# Mutations in a nanobody designed against a DUF317 protein

The starting design is a 116-residue nanobody (VHH) modelled against a DUF317 domain-containing protein from Halovenus. Structures and outcomes here all come from prediction, not from experiment. Numbering runs sequentially along each chain, without an antibody scheme.

Target: MSTHSTENAGAARLPDVVPFELTHATQLSWELGTRVVDDEEATVHSSWEHGTTAWTLTIHDVTSNTVVFCLRTPVDRERFYGATNGEAESALDALGEDASWQRTN

Starting design: QVQLQESGGGLVQAGGSLRLSCAASGNTSSVVEMGWYRQAPGKEREFVAGIFRSLKAYADSVKGRFTISRDNAKNTVYLQMNSLKPEDTAVYYCAAKELGSPREYWGQGTQVTVSS

Along a target loop, binder V32 and L99 touch T26, while binder E33 and K97 hydrogen-bond to S29 and the Q27 backbone, respectively. Binder F47, A57 and Y58 meet the target helix around R35. Binder F52 lies against target T26, L28 and G82, and L55 against target V36, V62 and T66. This design is the first lead.

## Variant 1

A to R at position 57 ranks far worse. In the lead, this small CDR2 side chain rests against target L32 and R35. Arginine might crowd the helix or repel R35, but the variant yields no reliable pose to confirm either.

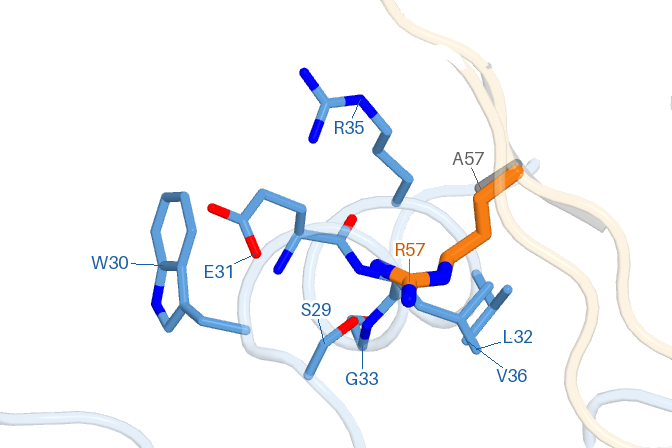
A to R at position 57, overlaid on the lead's pose near target L32, R35 and V36, with the old side chain gray, the new one orange and target residues blue. Each close-up shows one of several predicted models, with close polar atoms joined by dashes; the text goes by what most predictions agree on, which may be fewer bonds.

## Variant 2

L to P at position 55, A to Y at position 57 and R to L at position 103 are together strongly disfavored by the calculation. No dependable pose emerges. Proline could disturb the CDR2 contact with target V36, V62 and T66, and tyrosine adds bulk beside the helix, while binder R103 had no stable contact to lose. The individual effects cannot be separated.

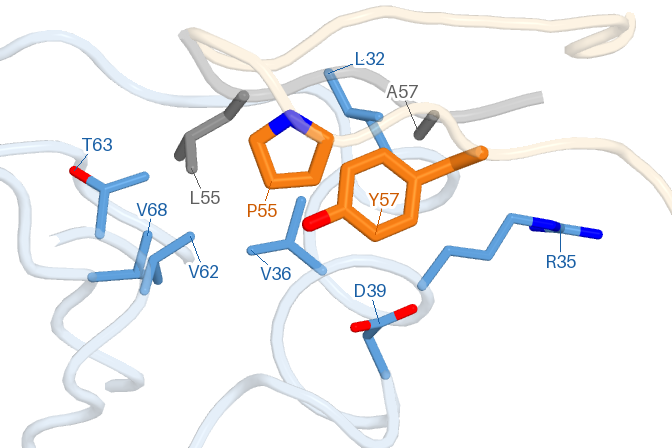
L to P at position 55 and A to Y at position 57, with target L32, R35, V36 and V62.

## Variant 3

With V to Y at position 32, G to R at position 50 and Y to V at position 105, the nanobody is predicted to bind much more weakly. Its placement becomes uncertain. Binder V32 sat against target T26 and G50 grazed target L32, so either enlargement could cause crowding. Binder Y105 had no persistent contact.

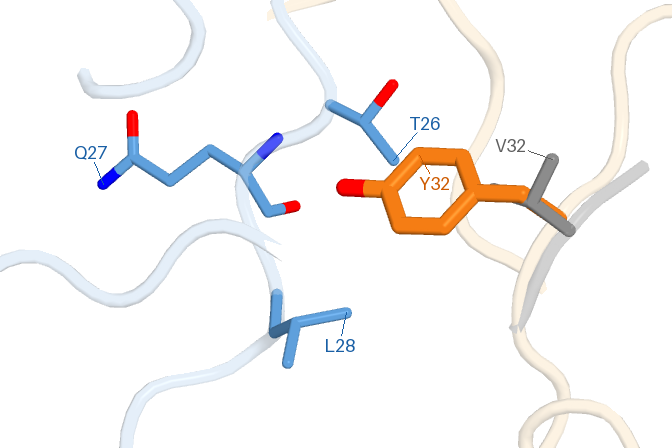
V to Y at position 32, overlaid on the lead's pose beside target T26, Q27 and L28.

## Variant 4

L to F at position 99 leaves the ranking essentially unchanged. This CDR3 residue trades contact with target H24 and T26 for contact with T23, H24 and A25. The ring appears to exchange one patch of loop for a comparable one.

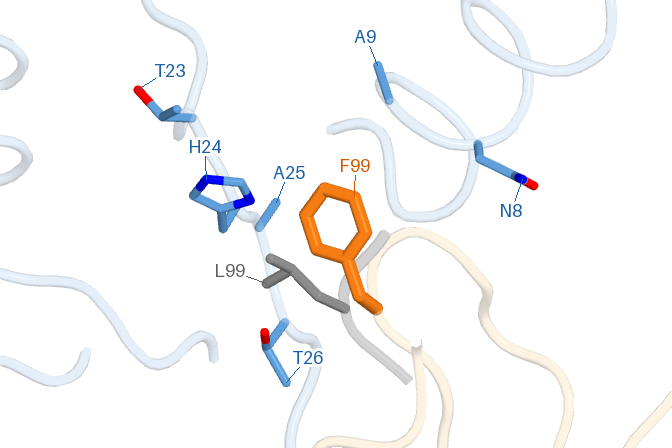
L to F at position 99, with target T23 through T26.

## Variant 5

L to R at position 99 is expected to make little difference. Arginine retains target H24 but loses T26, and binder R53 gains a hydrogen bond to target T66. Position 99 apparently need not be hydrophobic. The starting design remains the lead.

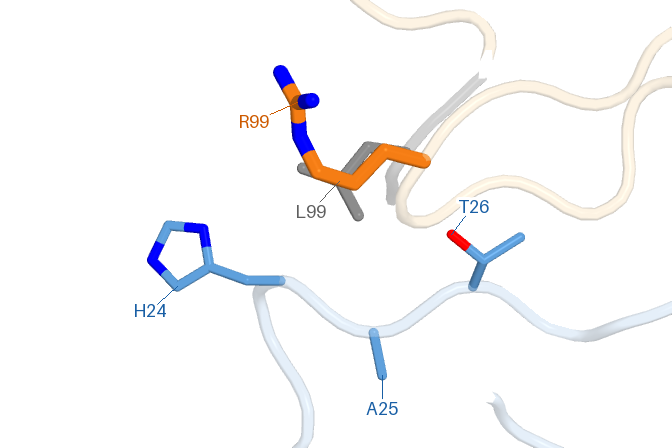
L to R at position 99, with target H24, A25 and T26.

## Variant 6

The combination of S to N at position 54, A to G at position 57 and L to Q at position 99 ranks better and becomes the current lead. The pose shifts. Binder Q99 replaces leucine's packing with a hydrogen bond to the target H24 backbone, a natural partner for an amide. Binder G57 now only brushes target L32 and R35, and N54 lightly touches target N65. No single mutation can be credited.

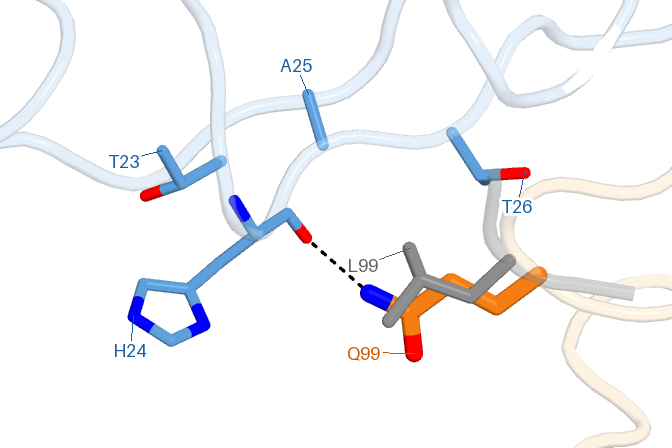
L to Q at position 99, with target T23 through T26.

## Variant 7

G to K at position 57 ranks on a par with the current lead, so glycine stays. Lysine lies along target R35 and V36 and forms a salt bridge with D39. Binder F52, R53 and K97 gain contacts, while L55 loses target T66. A long, positive side chain can therefore fit here, and the earlier arginine result may reflect that residue's shape or the earlier pose.

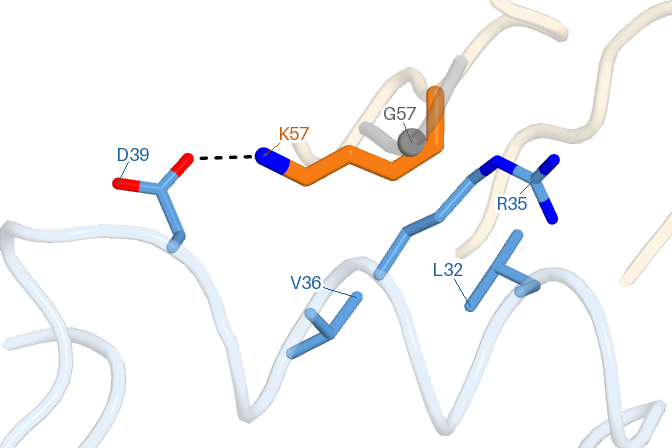
G to K at position 57, with target L32, R35, V36 and D39.

## Variant 8

Together, G to D at position 50, L to F at position 55 and K to V at position 97 are expected to hurt greatly. No trustworthy pose is found. Aspartate puts a charge near hydrophobic target L32, phenylalanine may overfill the space by target V36 and V62, and valine shortens a side chain that skimmed target Q27 to S29. Any of these could contribute.

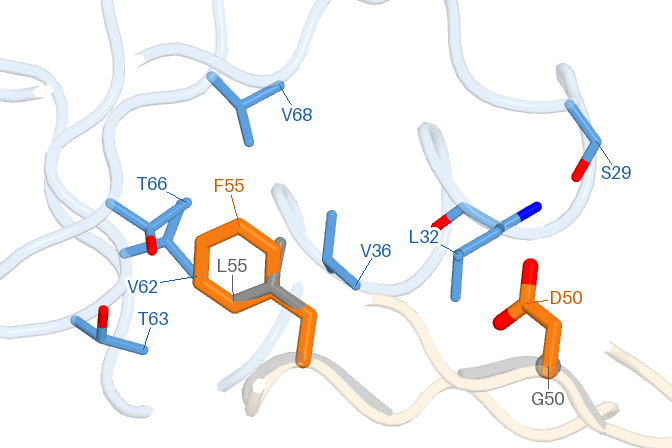
G to D at position 50 and L to F at position 55, overlaid on the lead's pose near target L32, V36 and V62.

## Variant 9

The calculation is indifferent to K to Y at position 97. Lysine's faint contact with target Q27, L28 and S29 gives way to firmer packing on S29 alone. The mutation is not carried forward.

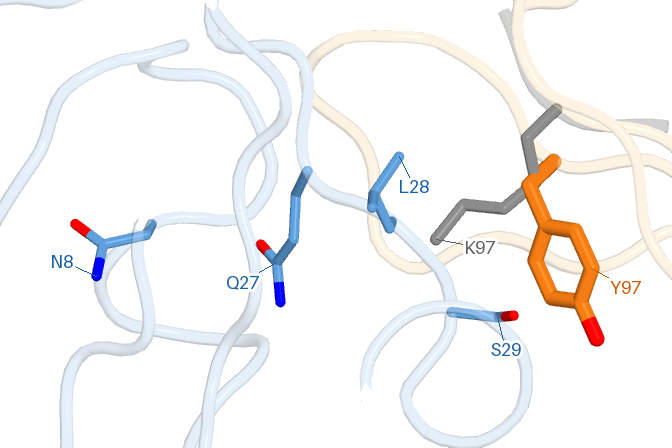
K to Y at position 97, with target Q27, L28 and S29.

## Variant 10

V to T at position 32 is predicted to tighten binding and joins the current lead. Threonine is close to valine in shape, so it preserves the packing against target T26 while its hydroxyl allows a hydrogen bond to that residue. Binder K97 also settles against target L28. A new polar contact without added bulk plausibly explains the gain.

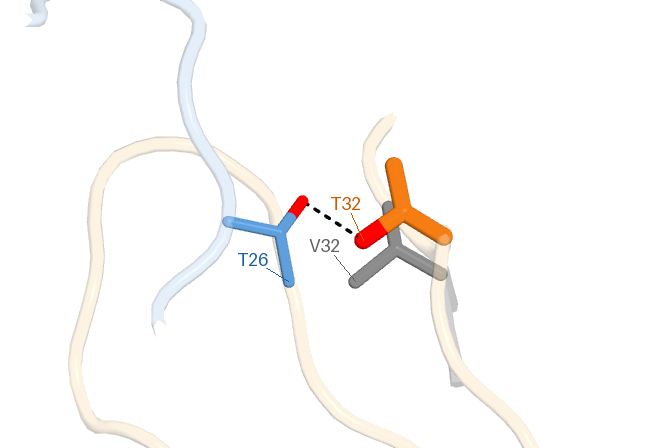
V to T at position 32, with target T26.

## Variant 11

K to H at position 56, P to F at position 102 and E to D at position 104 jointly rank worse. Their own contacts scarcely change: binder residue 56 grazes target L32 and V36, residue 102 touches target A11, and residue 104 has no lasting partner. Binder N54 gains hydrogen bonds to target T63 and T66, but G100 loses its backbone bond with target A25. Removing proline may loosen CDR3, although that mutation is not isolated.

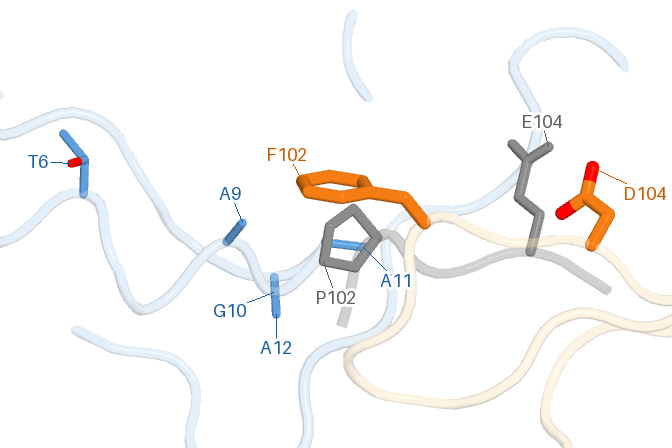
P to F at position 102 and E to D at position 104, with target A9 through A12.

## Variant 12

Y to W at position 58 neither raises nor lowers the ranking appreciably. Both residues hydrogen-bond to target R35 through their own backbone, which probably explains why the larger ring adds nothing. Tyrosine is retained.

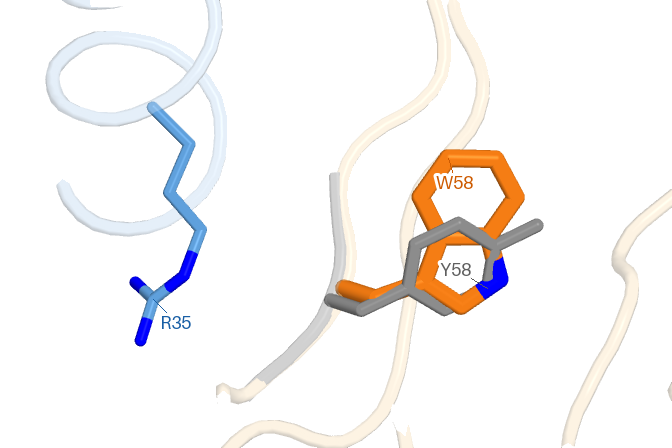
Y to W at position 58, with target R35.

## Variant 13

Y to W at position 105 is disfavored by the calculation. Tyrosine had no consistent partner, whereas tryptophan reaches target S5 near the N-terminus. That added contact does not explain the decline.

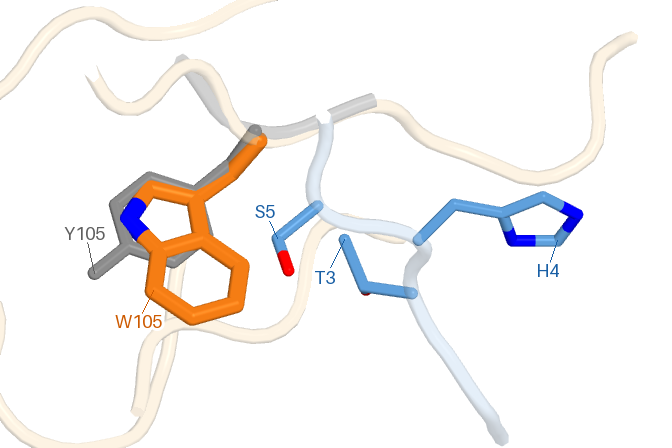
Y to W at position 105, with target T3, H4 and S5.

## Variant 14

K to Y at position 97, now in the lead carrying T32, is predicted to weaken binding. Lysine lay against target L28 and S29, but tyrosine only skims S29. Hydrogen bonds from binder T32, Y58 and G100 to target T26, R35 and A25, respectively, disappear, though binder K63 gains a salt bridge with target D39. This mutation was neutral earlier, so it may cost more once there are closer loop contacts to disrupt.

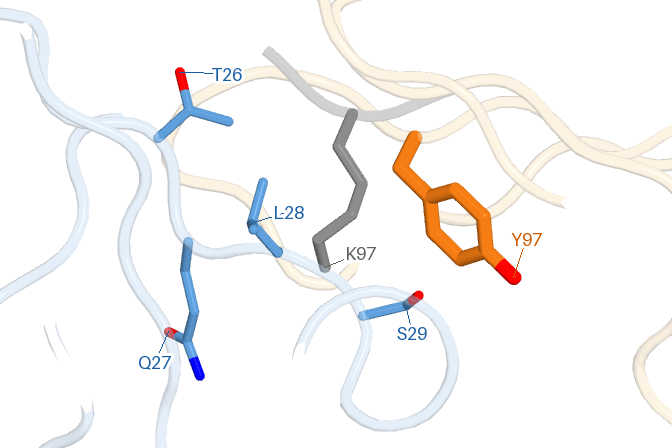
K to Y at position 97, with target T26 through S29.

## Variant 15

R to W at position 53, L to V at position 55 and E to D at position 104 leave predicted binding about the same. Tryptophan exchanges a hydrogen bond to target T66 for packing across T66, A83 and T84. Valine keeps target V36 and V62 and adds T66, while residue 104 remains unengaged. Binder F47, N54 and K63 gain contacts, perhaps offsetting the lost backbone bonds of Y58 and G100. The current lead stands.

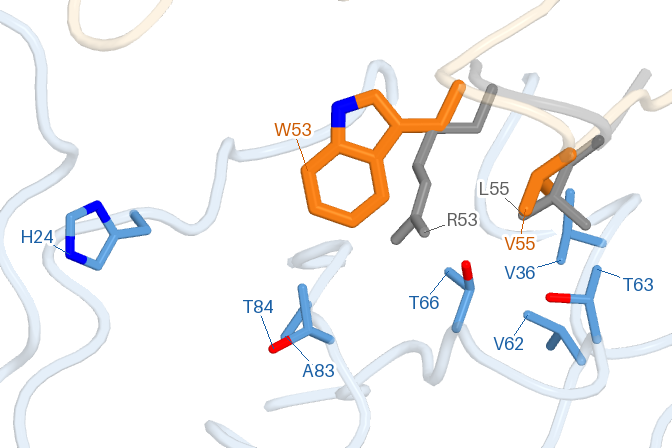
R to W at position 53 and L to V at position 55, with target V36, V62, T66, A83 and T84.

## Variant 16

E to P at position 33 ranks far worse. Glutamate hydrogen-bonded to both the side chain and backbone of target S29 and touched target L32. Proline cannot reproduce those bonds and instead meets target T26 and L28, while binder T32 loses its hold on T26. CDR1 appears to lose its anchor.

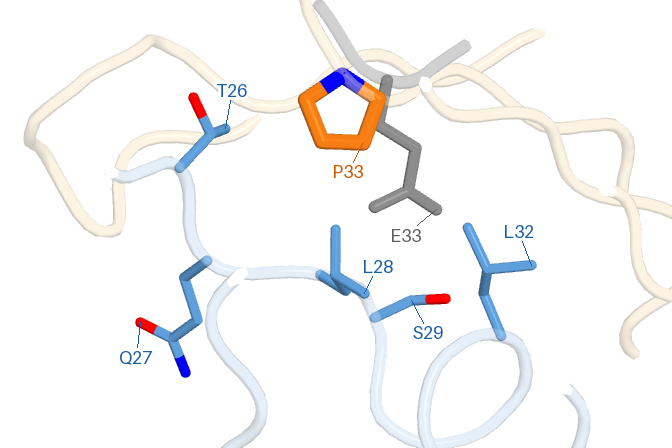
E to P at position 33, with target T26, L28, S29 and L32.

## What the predictions favor

The best design is variant 10, which carries T32, N54, G57 and Q99. It ranks far better than the start, with a moderately confident interface.

Final design: QVQLQESGGGLVQAGGSLRLSCAASGNTSSVTEMGWYRQAPGKEREFVAGIFRNLKGYADSVKGRFTISRDNAKNTVYLQMNSLKPEDTAVYYCAAKEQGSPREYWGQGTQVTVSS

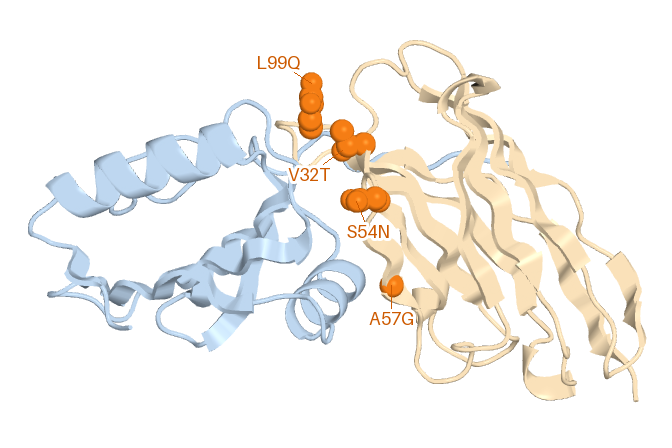
The final complex, with the target pale blue, the binder pale orange and side chains that differ from the start as orange spheres.

The predictions favor polar contacts along the target loop from A25 to S29. Binder position 32 suits a small hydroxyl side chain facing target T26, and position 33 a glutamate that hydrogen-bonds to target S29. Lysine is preferred to tyrosine at 97 once T32 is present, and binder G100 pairs with the target A25 backbone.

Packing comes from binder F47 against the target helix, F52 against target L28 and G82, and an aliphatic residue at 55 against target V36 and V62. Binder position 58 contributes through its backbone, 99 accepts varied chemistry, and 57 accepts glycine or lysine in the shifted pose.

The calculations argue against proline at binder position 33, tryptophan at 105 and, in the starting pose, arginine at 57. Charged residues at 50, tyrosine at 32 or 57, proline or phenylalanine at 55, and phenylalanine at 102 also warrant caution, though they appear only in disfavored combinations.